# Swapping side chains in an antibody against a DUF1292 protein

Our target was a DUF1292 domain-containing protein from unclassified Bacillota: MDTIVLDDGIEYAIVREDVINGTEYTLFANVNDNSKICFRKTVIEDGEEYYIGLDSDKEFDLVSAHFTKSLLKEIDK

We started from this antibody Fv: VH: QVQLVETGGGLVQPGGSLRLSCEASEITLSNSILTWVRQAPGKGLEWVSLIDPADRTSLSDSLKGRFTVSRDNSKNTMNLEMNSLRAGDTAVYYCARLWNLLDPGTVVWGQGTTVTVSS VL: AIQLTQSPSSLSASVGDRVTITCQATHDEYSFFNWYQQKPGKAPKLLIYDADHLQTGVPSRFSGSGFGTTFTFTISSLQPEDIATYFCHQLYPRSSIFGPGTKVEIK

The two are predicted to dock like this:
């Protein structure tokens, strides 16, 4: 299981990654409390990758729906 | 056994208040799409409220200001606070856990609790 | 408030018949379009999710199809236990809406 410490100092498990409309998104879950989740998106600055927060509630709604559909497709197999 | 159980229904006068509770057994409500749906006698299904996987809440436009919804992860419950009740709120109220971002689980509906608003 | 349309409102068919129910909806690529069965006095039961995916444990005679604004639910060979009311459902990220229902009876 891959984990990372984000800019809030908390350790998260990497739950799922996907690309939506050309942007890479990652779903994280707090390793000590899986009820605490967040999304981040990847940006590249000066050749380095960074995780940043989502820009709006609309972006969150789209990303959340996409990841839910992706999960449902996995159980359908 | 995996189940949802609604409680708190009953007979109430117009203008009154009730608090419905949806308690989950052997299934987690956190990170889930949760919903309250009601059905008036002889009528179809009507959406009442939703909690998304990130705990953001929403209610049907006609119920905003009178109803509120919340999730208590420590008790594994979802609650519906109903105020300023009217005859048109008479219905069976169902809770449901749909899908979860971390664990697909199963779609689960409760058996419903009846709210009757009458003088 | 936007409401789904669903047709027919009721139907009566013989055992073994093919039954088709149609809903008109608003196109939304991030919504889930679902079909529920409800028997008298019981909670709704999910049959089809995300337009055409069969819920685990649901008999294969049930199916769904559609994209965009028109969604179709089919029972390939009606059985006596399929007497129920069927509802279409569109789940958005922050809201949802049900169709008015179709009552299916055996003649």
């Amino acid at each position: 299981m891959d984990t990372i410490v984000l800019d809030d100092g908390i350790e998260y498990a990497i739950v799922r990654e996907d690309v939506i409309n050309g942007t890479e998104y990652t779903l994280f879950a707090n390793v000590n409390d899986n009820s605490k989740i967040c999304f981040r998106k990847t940006v590249i600055e000066d050749g380095e990758e960074y995780y940043i927060g989502l820009d709006s509630d609309k972006e969150f709604d789209l990303v959340s729906a996409h990841f839910t559909k992706s999960l449902l497709k996995e159980i359908d197999k | 056994q995996v189940q949802l159980v609604e409680t708190g229904g009953g007979l109430v006068q117009p203008g009154g208040s009730l608090r419905l509770s949806c308690e989950a057994s052997e299934i987690t409500l956190s990170n889930s799409i949760l919903t309250w749906v009601r059905q008036a006698p002889g009528k179809g299904l009507e959406w009442v409220s939703l909690i998304d996987p990130a705990d953001r809440t929403s209610l049907s436009d006609s119920l905003k200001g009178r109803f509120t919804v919340s999730r208590d992860n420590s008790k594994n419950t979802m609650n519906l606070e109903m105020n300023s009740l009217r005859a048109g709120d008479t219905a069976v109220y169902y809770c449901a856990r749909l899908w979860n971002l971390l664990d697909p689980g199963t779609v689960v509906w409760g058996q419903g609790t009846t709210v009757t608003v009458s003088s | 408030a936007i409401q789904l349309t669903q047709s027919p409102s009721s139907l009566s068919a013989s055992v073994g018949d093919r039954v088709t129910i149609t809903c008109q909806a608003t196109h939304d690529e991030y919504s889930f379009f679902n079909w529920y069965q409800q028997k008298p006095g019981k909670a709704p039961k999910l049959l089809i999710y995300d337009a055409d995916h069969l819920q685990t444990g649901v008999p294969s005679r049930f199916s769904g199809s559609g994209f965009g604004t028109t969604f179709t639910f089919t029972i390939s060979s009606l059985q006596p236990e399929d007497i129920a009311t069927y509802f279409c459902h569109q789940l958005y990220p922050r809201s949802s809406i049900f169709g008015p229902g179709t009552k299916v009876e055996i003649k």

The site combined a helical stretch of the target, from Asp57 to Asp76, with hydrophobic strand residues including Val15, Leu27, Ile37 and Phe39. Nobody measured binding: every structure and outcome here was computed.

I'll mark antibody residues HC or LC, for heavy or light chain, and leave the target's unmarked. Numbering is sequential along each chain, and "the baseline" means the best design so far.

## Trial 1: LC E29I

For binding the target, LC E29I was predicted to be strongly detrimental. This CDR-L1 glutamate had only grazed Lys69. With isoleucine, the complex could not be modelled reliably, so the contacts offered no explanation.

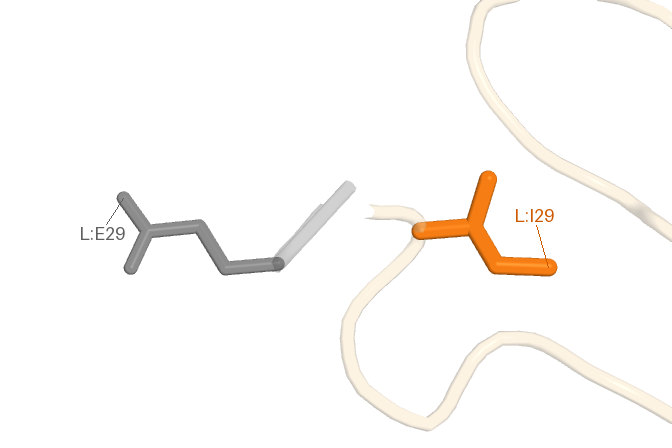
LC E29I laid onto the baseline's pose, with the old side chain gray and the new one orange; target residues, blue in other close-ups, were too distant to draw. In every panel, a dashed line is a polar contact in that particular model; some don't hold up in repeat predictions, and the text doesn't count them.

## Trial 2: LC R94A

The predicted affinity conferred by LC R94A trailed the baseline's. In CDR-L3, arginine had rested against Asp61, whereas alanine found no lasting partner. Removing a long, positive side chain beside an acidic residue probably cost more than shifts elsewhere recovered.

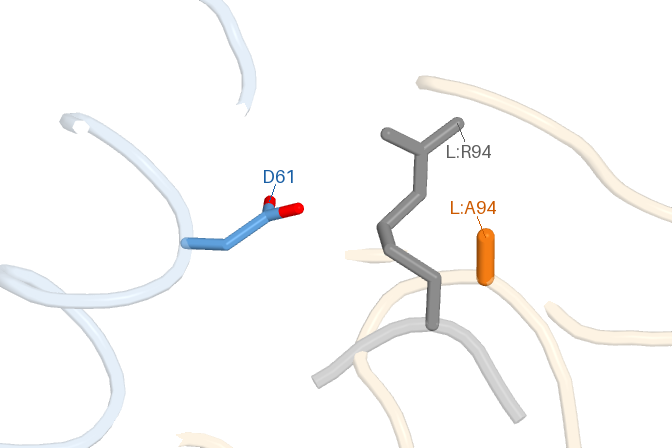
LC R94A beside target Asp61.

## Trial 3: LC F32H

LC F32H gave a predicted loss of affinity. The CDR-L1 phenylalanine had covered Thr68, Lys69 and Leu72; histidine kept the others but lost Leu72. A smaller, more polar ring seemed less suited to that hydrophobic neighbour.

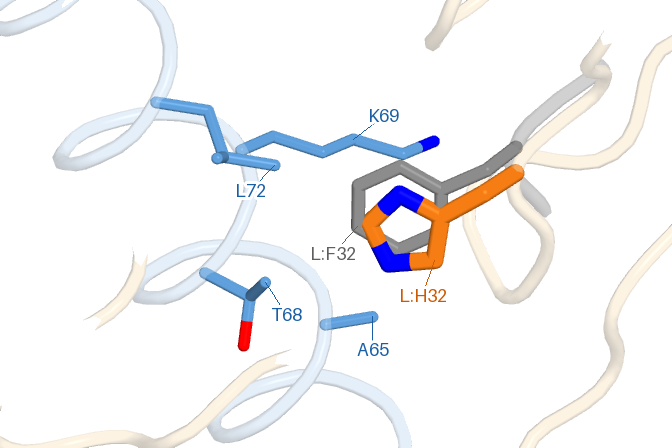
LC F32H with target Ala65, Thr68, Lys69 and Leu72.

## Trial 4: LC D50L

Against the baseline, LC D50L was predicted to make the antibody a better binder. The CDR-L2 aspartate had formed a salt bridge with Lys69. Leucine instead lay against Lys69, Leu72 and Lys73. Remember that lysine has a long hydrocarbon stem: packing along those stems and Leu72 plausibly outweighed the lost charge pair. We carried this swap forward.

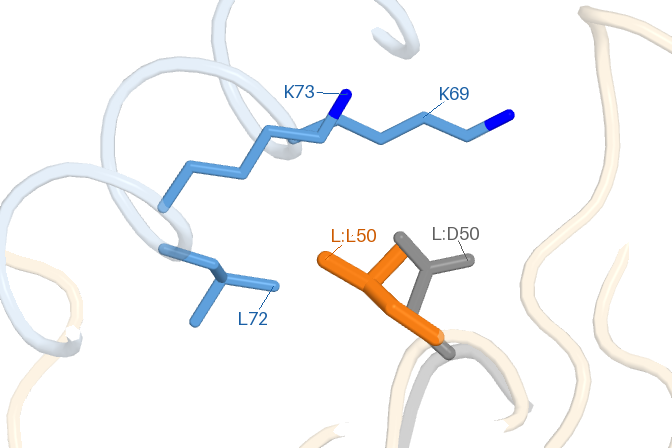
LC D50L with target Lys69, Leu72 and Lys73.

## Trial 5: HC R56V

With HC R56V, the modelled antibody appeared to bind less tightly. The CDR-H2 arginine had made salt bridges to Asp57 and Asp61 while leaning on Phe60. Valine held none of these, presumably lacking both the reach and the charge.

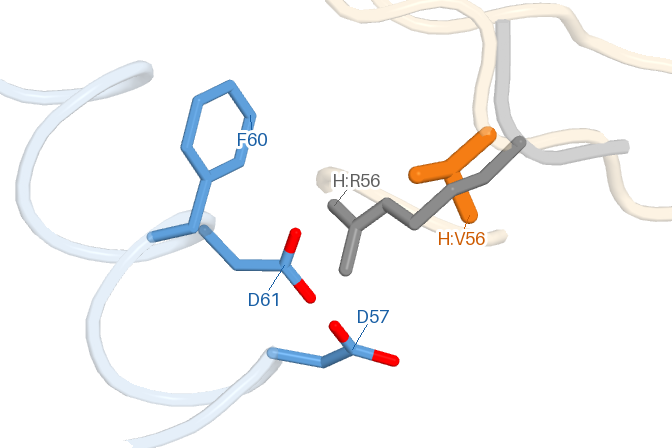
HC R56V with target Asp57, Phe60 and Asp61.

## Trial 6: HC D103F, LC Y30F, LC S31Y

Together, HC D103F, LC Y30F and LC S31Y were computed to be severely detrimental to binding. Previously, HC Asp103 in CDR-H3 had brushed Leu71, LC Tyr30 had covered Lys58, Asp61 and Leu62, and LC Ser31 had made a backbone hydrogen bond to Lys69. No trustworthy pose emerged for the variant, so we could not single out a cause.

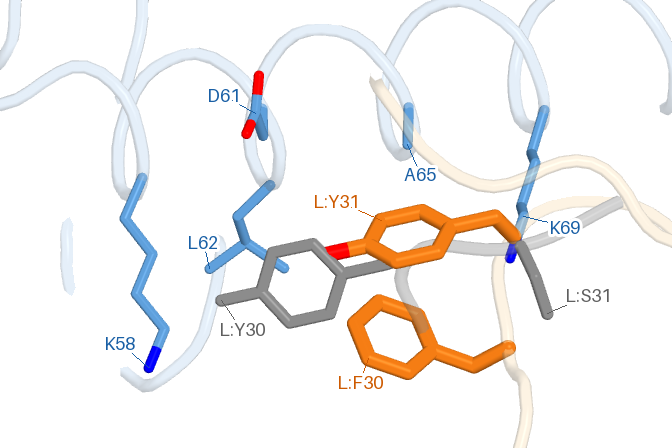
LC Y30F and LC S31Y laid onto the baseline's pose, with target Lys58, Asp61, Leu62, Ala65 and Lys69.

## Trial 7: HC P53R, HC N100I, LC F32W

The affinity expected from HC P53R, HC N100I and LC F32W fell far below the baseline's. Both HC positions touched the target faintly at most, before and after. At LC 32, tryptophan retained Thr68, Lys69 and Leu72 but lost Ala65, which phenylalanine reached in this baseline. Ring bulk or altered loop shapes might have mattered, but these modest contact changes hardly explained the drop.

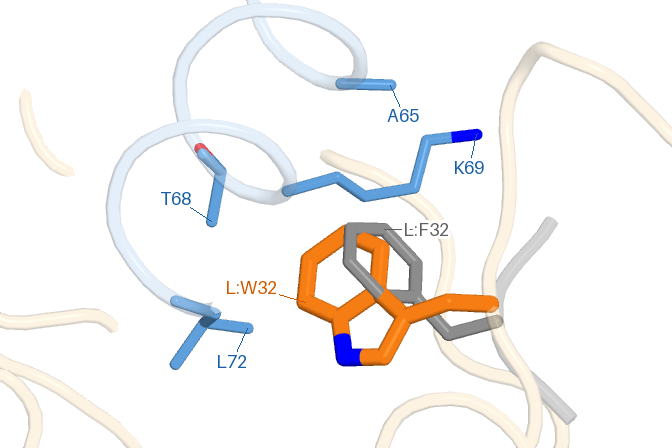
LC F32W with target Ala65, Thr68, Lys69 and Leu72.

## Trial 8: HC L101V, LC Y30L, LC R94K

Combining HC L101V, LC Y30L and LC R94K brought a large predicted affinity loss. HC Leu101 in CDR-H3 had nestled against Phe39, Phe67 and Thr68; valine reached only Ile37. LC Leu30 let go of Lys58, and LC Lys94 lacked the salt bridge that arginine by then made with Asp61. Shorter side chains may have hurt at any of these positions.

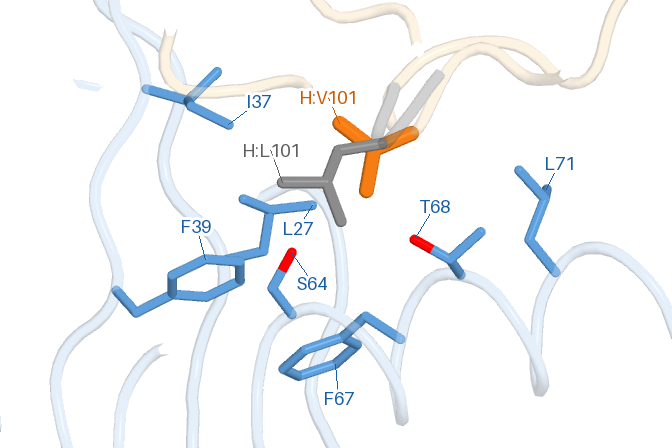
HC L101V with target Leu27, Ile37, Phe39, Ser64, Phe67, Thr68 and Leu71.

## Trial 9: HC A54G, HC T106E

HC A54G with HC T106E was predicted to leave us a better binder than the baseline. In CDR-H2, glycine merely skimmed Phe60, where alanine had packed. HC 106, in CDR-H3, had no stable target contact either way.

Elsewhere, HC Leu102 gained Leu27, HC Pro104 traded Ile75 for Leu72, and LC Asp28 gained a backbone hydrogen bond to Lys69, while LC Tyr30 lost Lys58. The benefit may have come indirectly, through loop adjustments. We kept both swaps, unable to credit either alone.

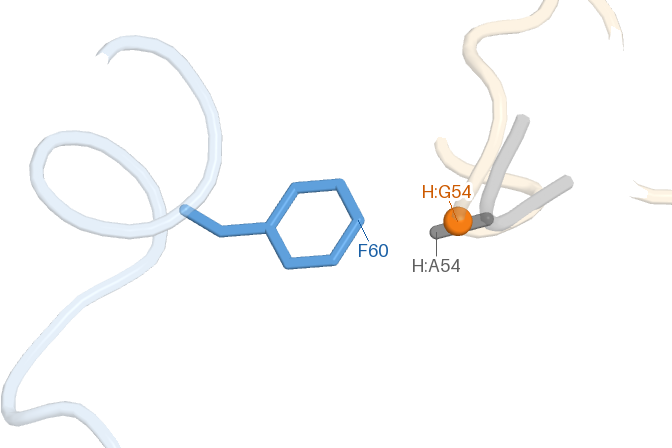
HC A54G beside target Phe60.

## Trial 10: HC D103N, LC R94I

With HC D103N and LC R94I, the antibody was predicted to bind far less tightly. HC 103 lost only a glancing touch on Leu71, but isoleucine at LC 94 gave up the salt bridge to Asp61. That fitted the alanine result in trial 2, although the HC swap could also have contributed.

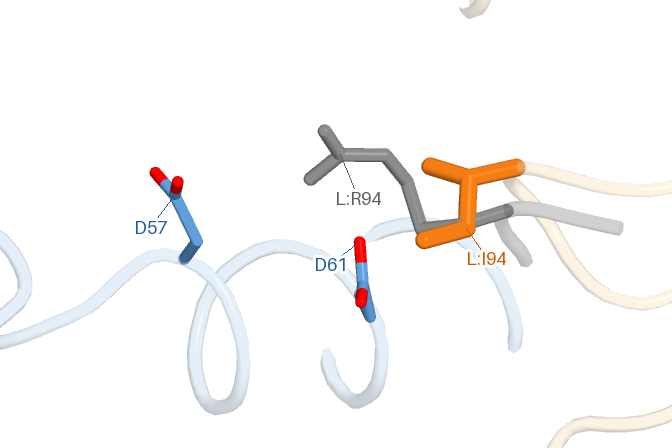
LC R94I with target Asp57 and Asp61.

## Trial 11: HC L102T, HC P104G, LC F32N

As far as predicted binding went, HC L102T, HC P104G and LC F32N were jointly detrimental. HC Leu102 had engaged Val15, Leu27 and Ile37; HC Pro104, Leu71 and Leu72; and LC Phe32, the helix face. Their smaller replacements scarcely reached the target, suggesting a loss of hydrophobic packing.

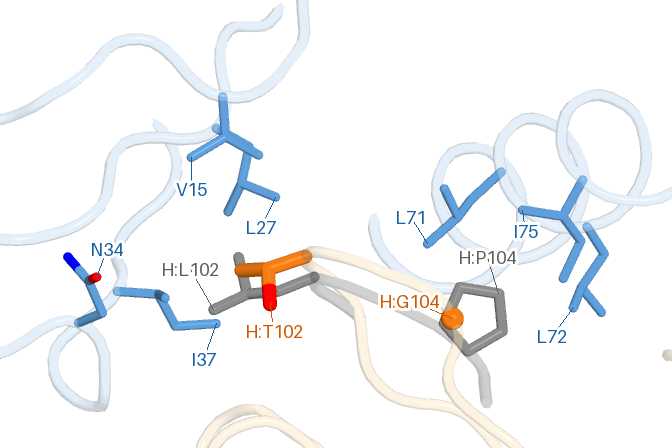
HC L102T and HC P104G with target Val15, Leu27, Asn34, Ile37, Leu71, Leu72 and Ile75.

## Trial 12: HC I33Y, HC D52N, HC W99Y

The computed affinity with HC I33Y, HC D52N and HC W99Y exceeded the baseline's. In CDR-H1, HC Tyr33 reached Thr68, where isoleucine had lacked a steady partner. HC Asn52 replaced a negative charge near Asp61 with a hydrogen bond to it. HC Tyr99 preserved tryptophan's contact with Leu72. Added packing and relieved repulsion were both plausible contributors, and all three swaps joined the baseline.

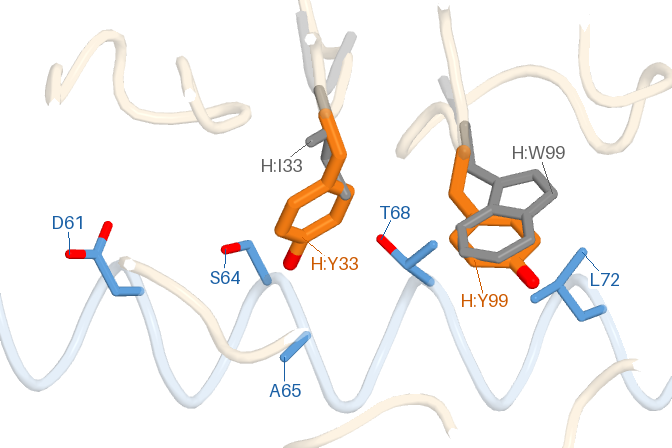
HC W99Y and HC I33Y with target Asp61, Ser64, Ala65, Thr68 and Leu72.

## Trial 13: HC N100L, LC F32V

HC N100L with LC F32V produced a steep loss in predicted affinity. HC 100 lost its faint contacts with Thr68 and Leu71. LC Val32 retained Leu72 but surrendered Ala65, Thr68 and Lys69, and the salt bridge from LC Arg94 to Asp61 disappeared. Valine was probably too small to span the helix face, though its effect was not isolated.

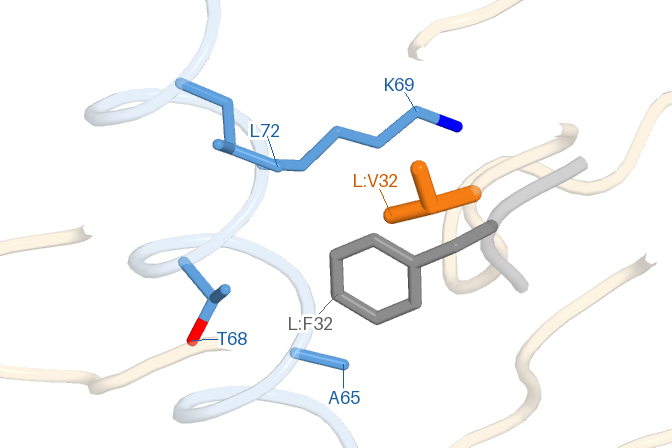
LC F32V with target Ala65, Thr68, Lys69 and Leu72.

## Trial 14: HC L101F, LC S31N

Against the baseline, HC L101F and LC S31N were predicted to yield a much poorer binder. HC Phe101 kept leucine's contacts with Leu27, Ile37, Phe39 and Ser64, but exchanged Phe67 for Thr68. LC Asn31 preserved the backbone hydrogen bond to Lys69, while LC Arg94 lost its bridge to Asp61. Perhaps the extra bulk shifted the fit, but neither swap was tested alone.

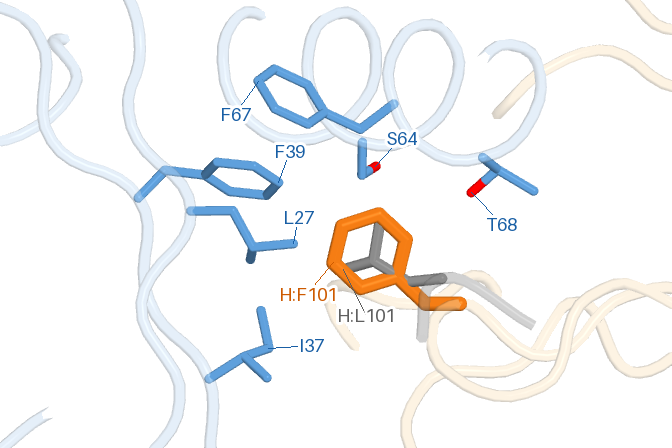
HC L101F with target Leu27, Ile37, Phe39, Ser64, Phe67 and Thr68.

## Trial 15: HC G54L, LC D28E

With HC G54L and LC D28E, the modelled antibody appeared to hold the target less tightly. Leucine settled against Phe60, which glycine had only skimmed, and LC 28 lost its light touch on Lys69. Nearby, HC Arg56 lost its packing against Asp57 and its bridge to Asp61. That disruption may have outweighed the gains, which included a bridge from LC Arg94 to Asp57.

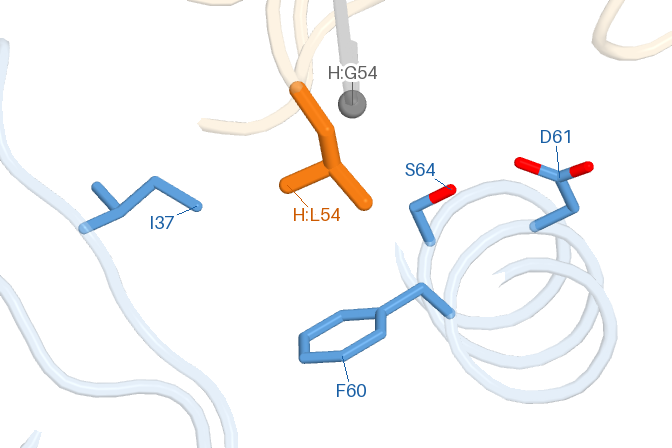
HC G54L with target Ile37, Phe60, Asp61 and Ser64.

## What this target wanted

The best design came from trial 12 and carried LC D50L plus HC I33Y, D52N, A54G, W99Y and T106E. It was predicted to bind far better than our starting antibody.

Its sequence was: VH: QVQLVETGGGLVQPGGSLRLSCEASEITLSNSYLTWVRQAPGKGLEWVSLINPGDRTSLSDSLKGRFTVSRDNSKNTMNLEMNSLRAGDTAVYYCARLYNLLDPGEVVWGQGTTVTVSS VL: AIQLTQSPSSLSASVGDRVTITCQATHDEYSFFNWYQQKPGKAPKLLIYLADHLQTGVPSRFSGSGFGTTFTFTISSLQPEDIATYFCHQLYPRSSIFGPGTKVEIK

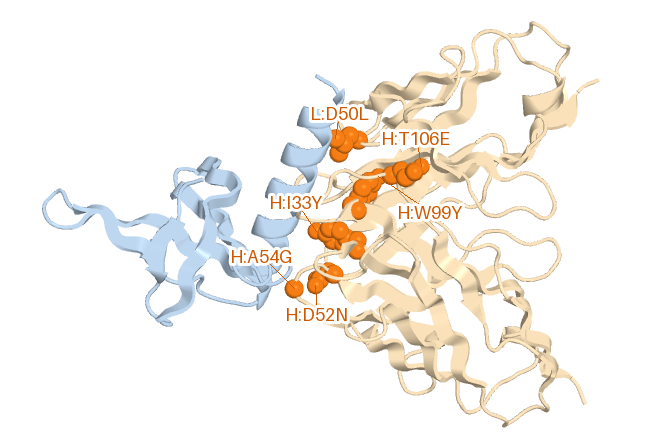
The final complex, with the target pale blue, the binder pale orange and side chains differing from the start as orange spheres.

So what should you take away? At the acidic end of the helix, around Asp57 and Asp61, the predictions favored arginine at HC 56 and LC 94. Within combined swaps, they also favored a neutral hydrogen-bonding asparagine at HC 52 and glycine at HC 54.

Further along, from Ala65 to Lys73, they favored nonpolar packing: phenylalanine at LC 32 and leucine at LC 50, even at the price of a salt bridge. Tyrosines at HC 33 and HC 99 and proline at HC 104 extended that surface. Where the strands met the helix, they favored keeping leucine at HC 101 and HC 102, though those positions changed only alongside others.

The predictions argued against removing either arginine, replacing LC Phe32 and, more tentatively, resizing HC Leu101, crowding HC 54 or placing a negative charge beside Asp61.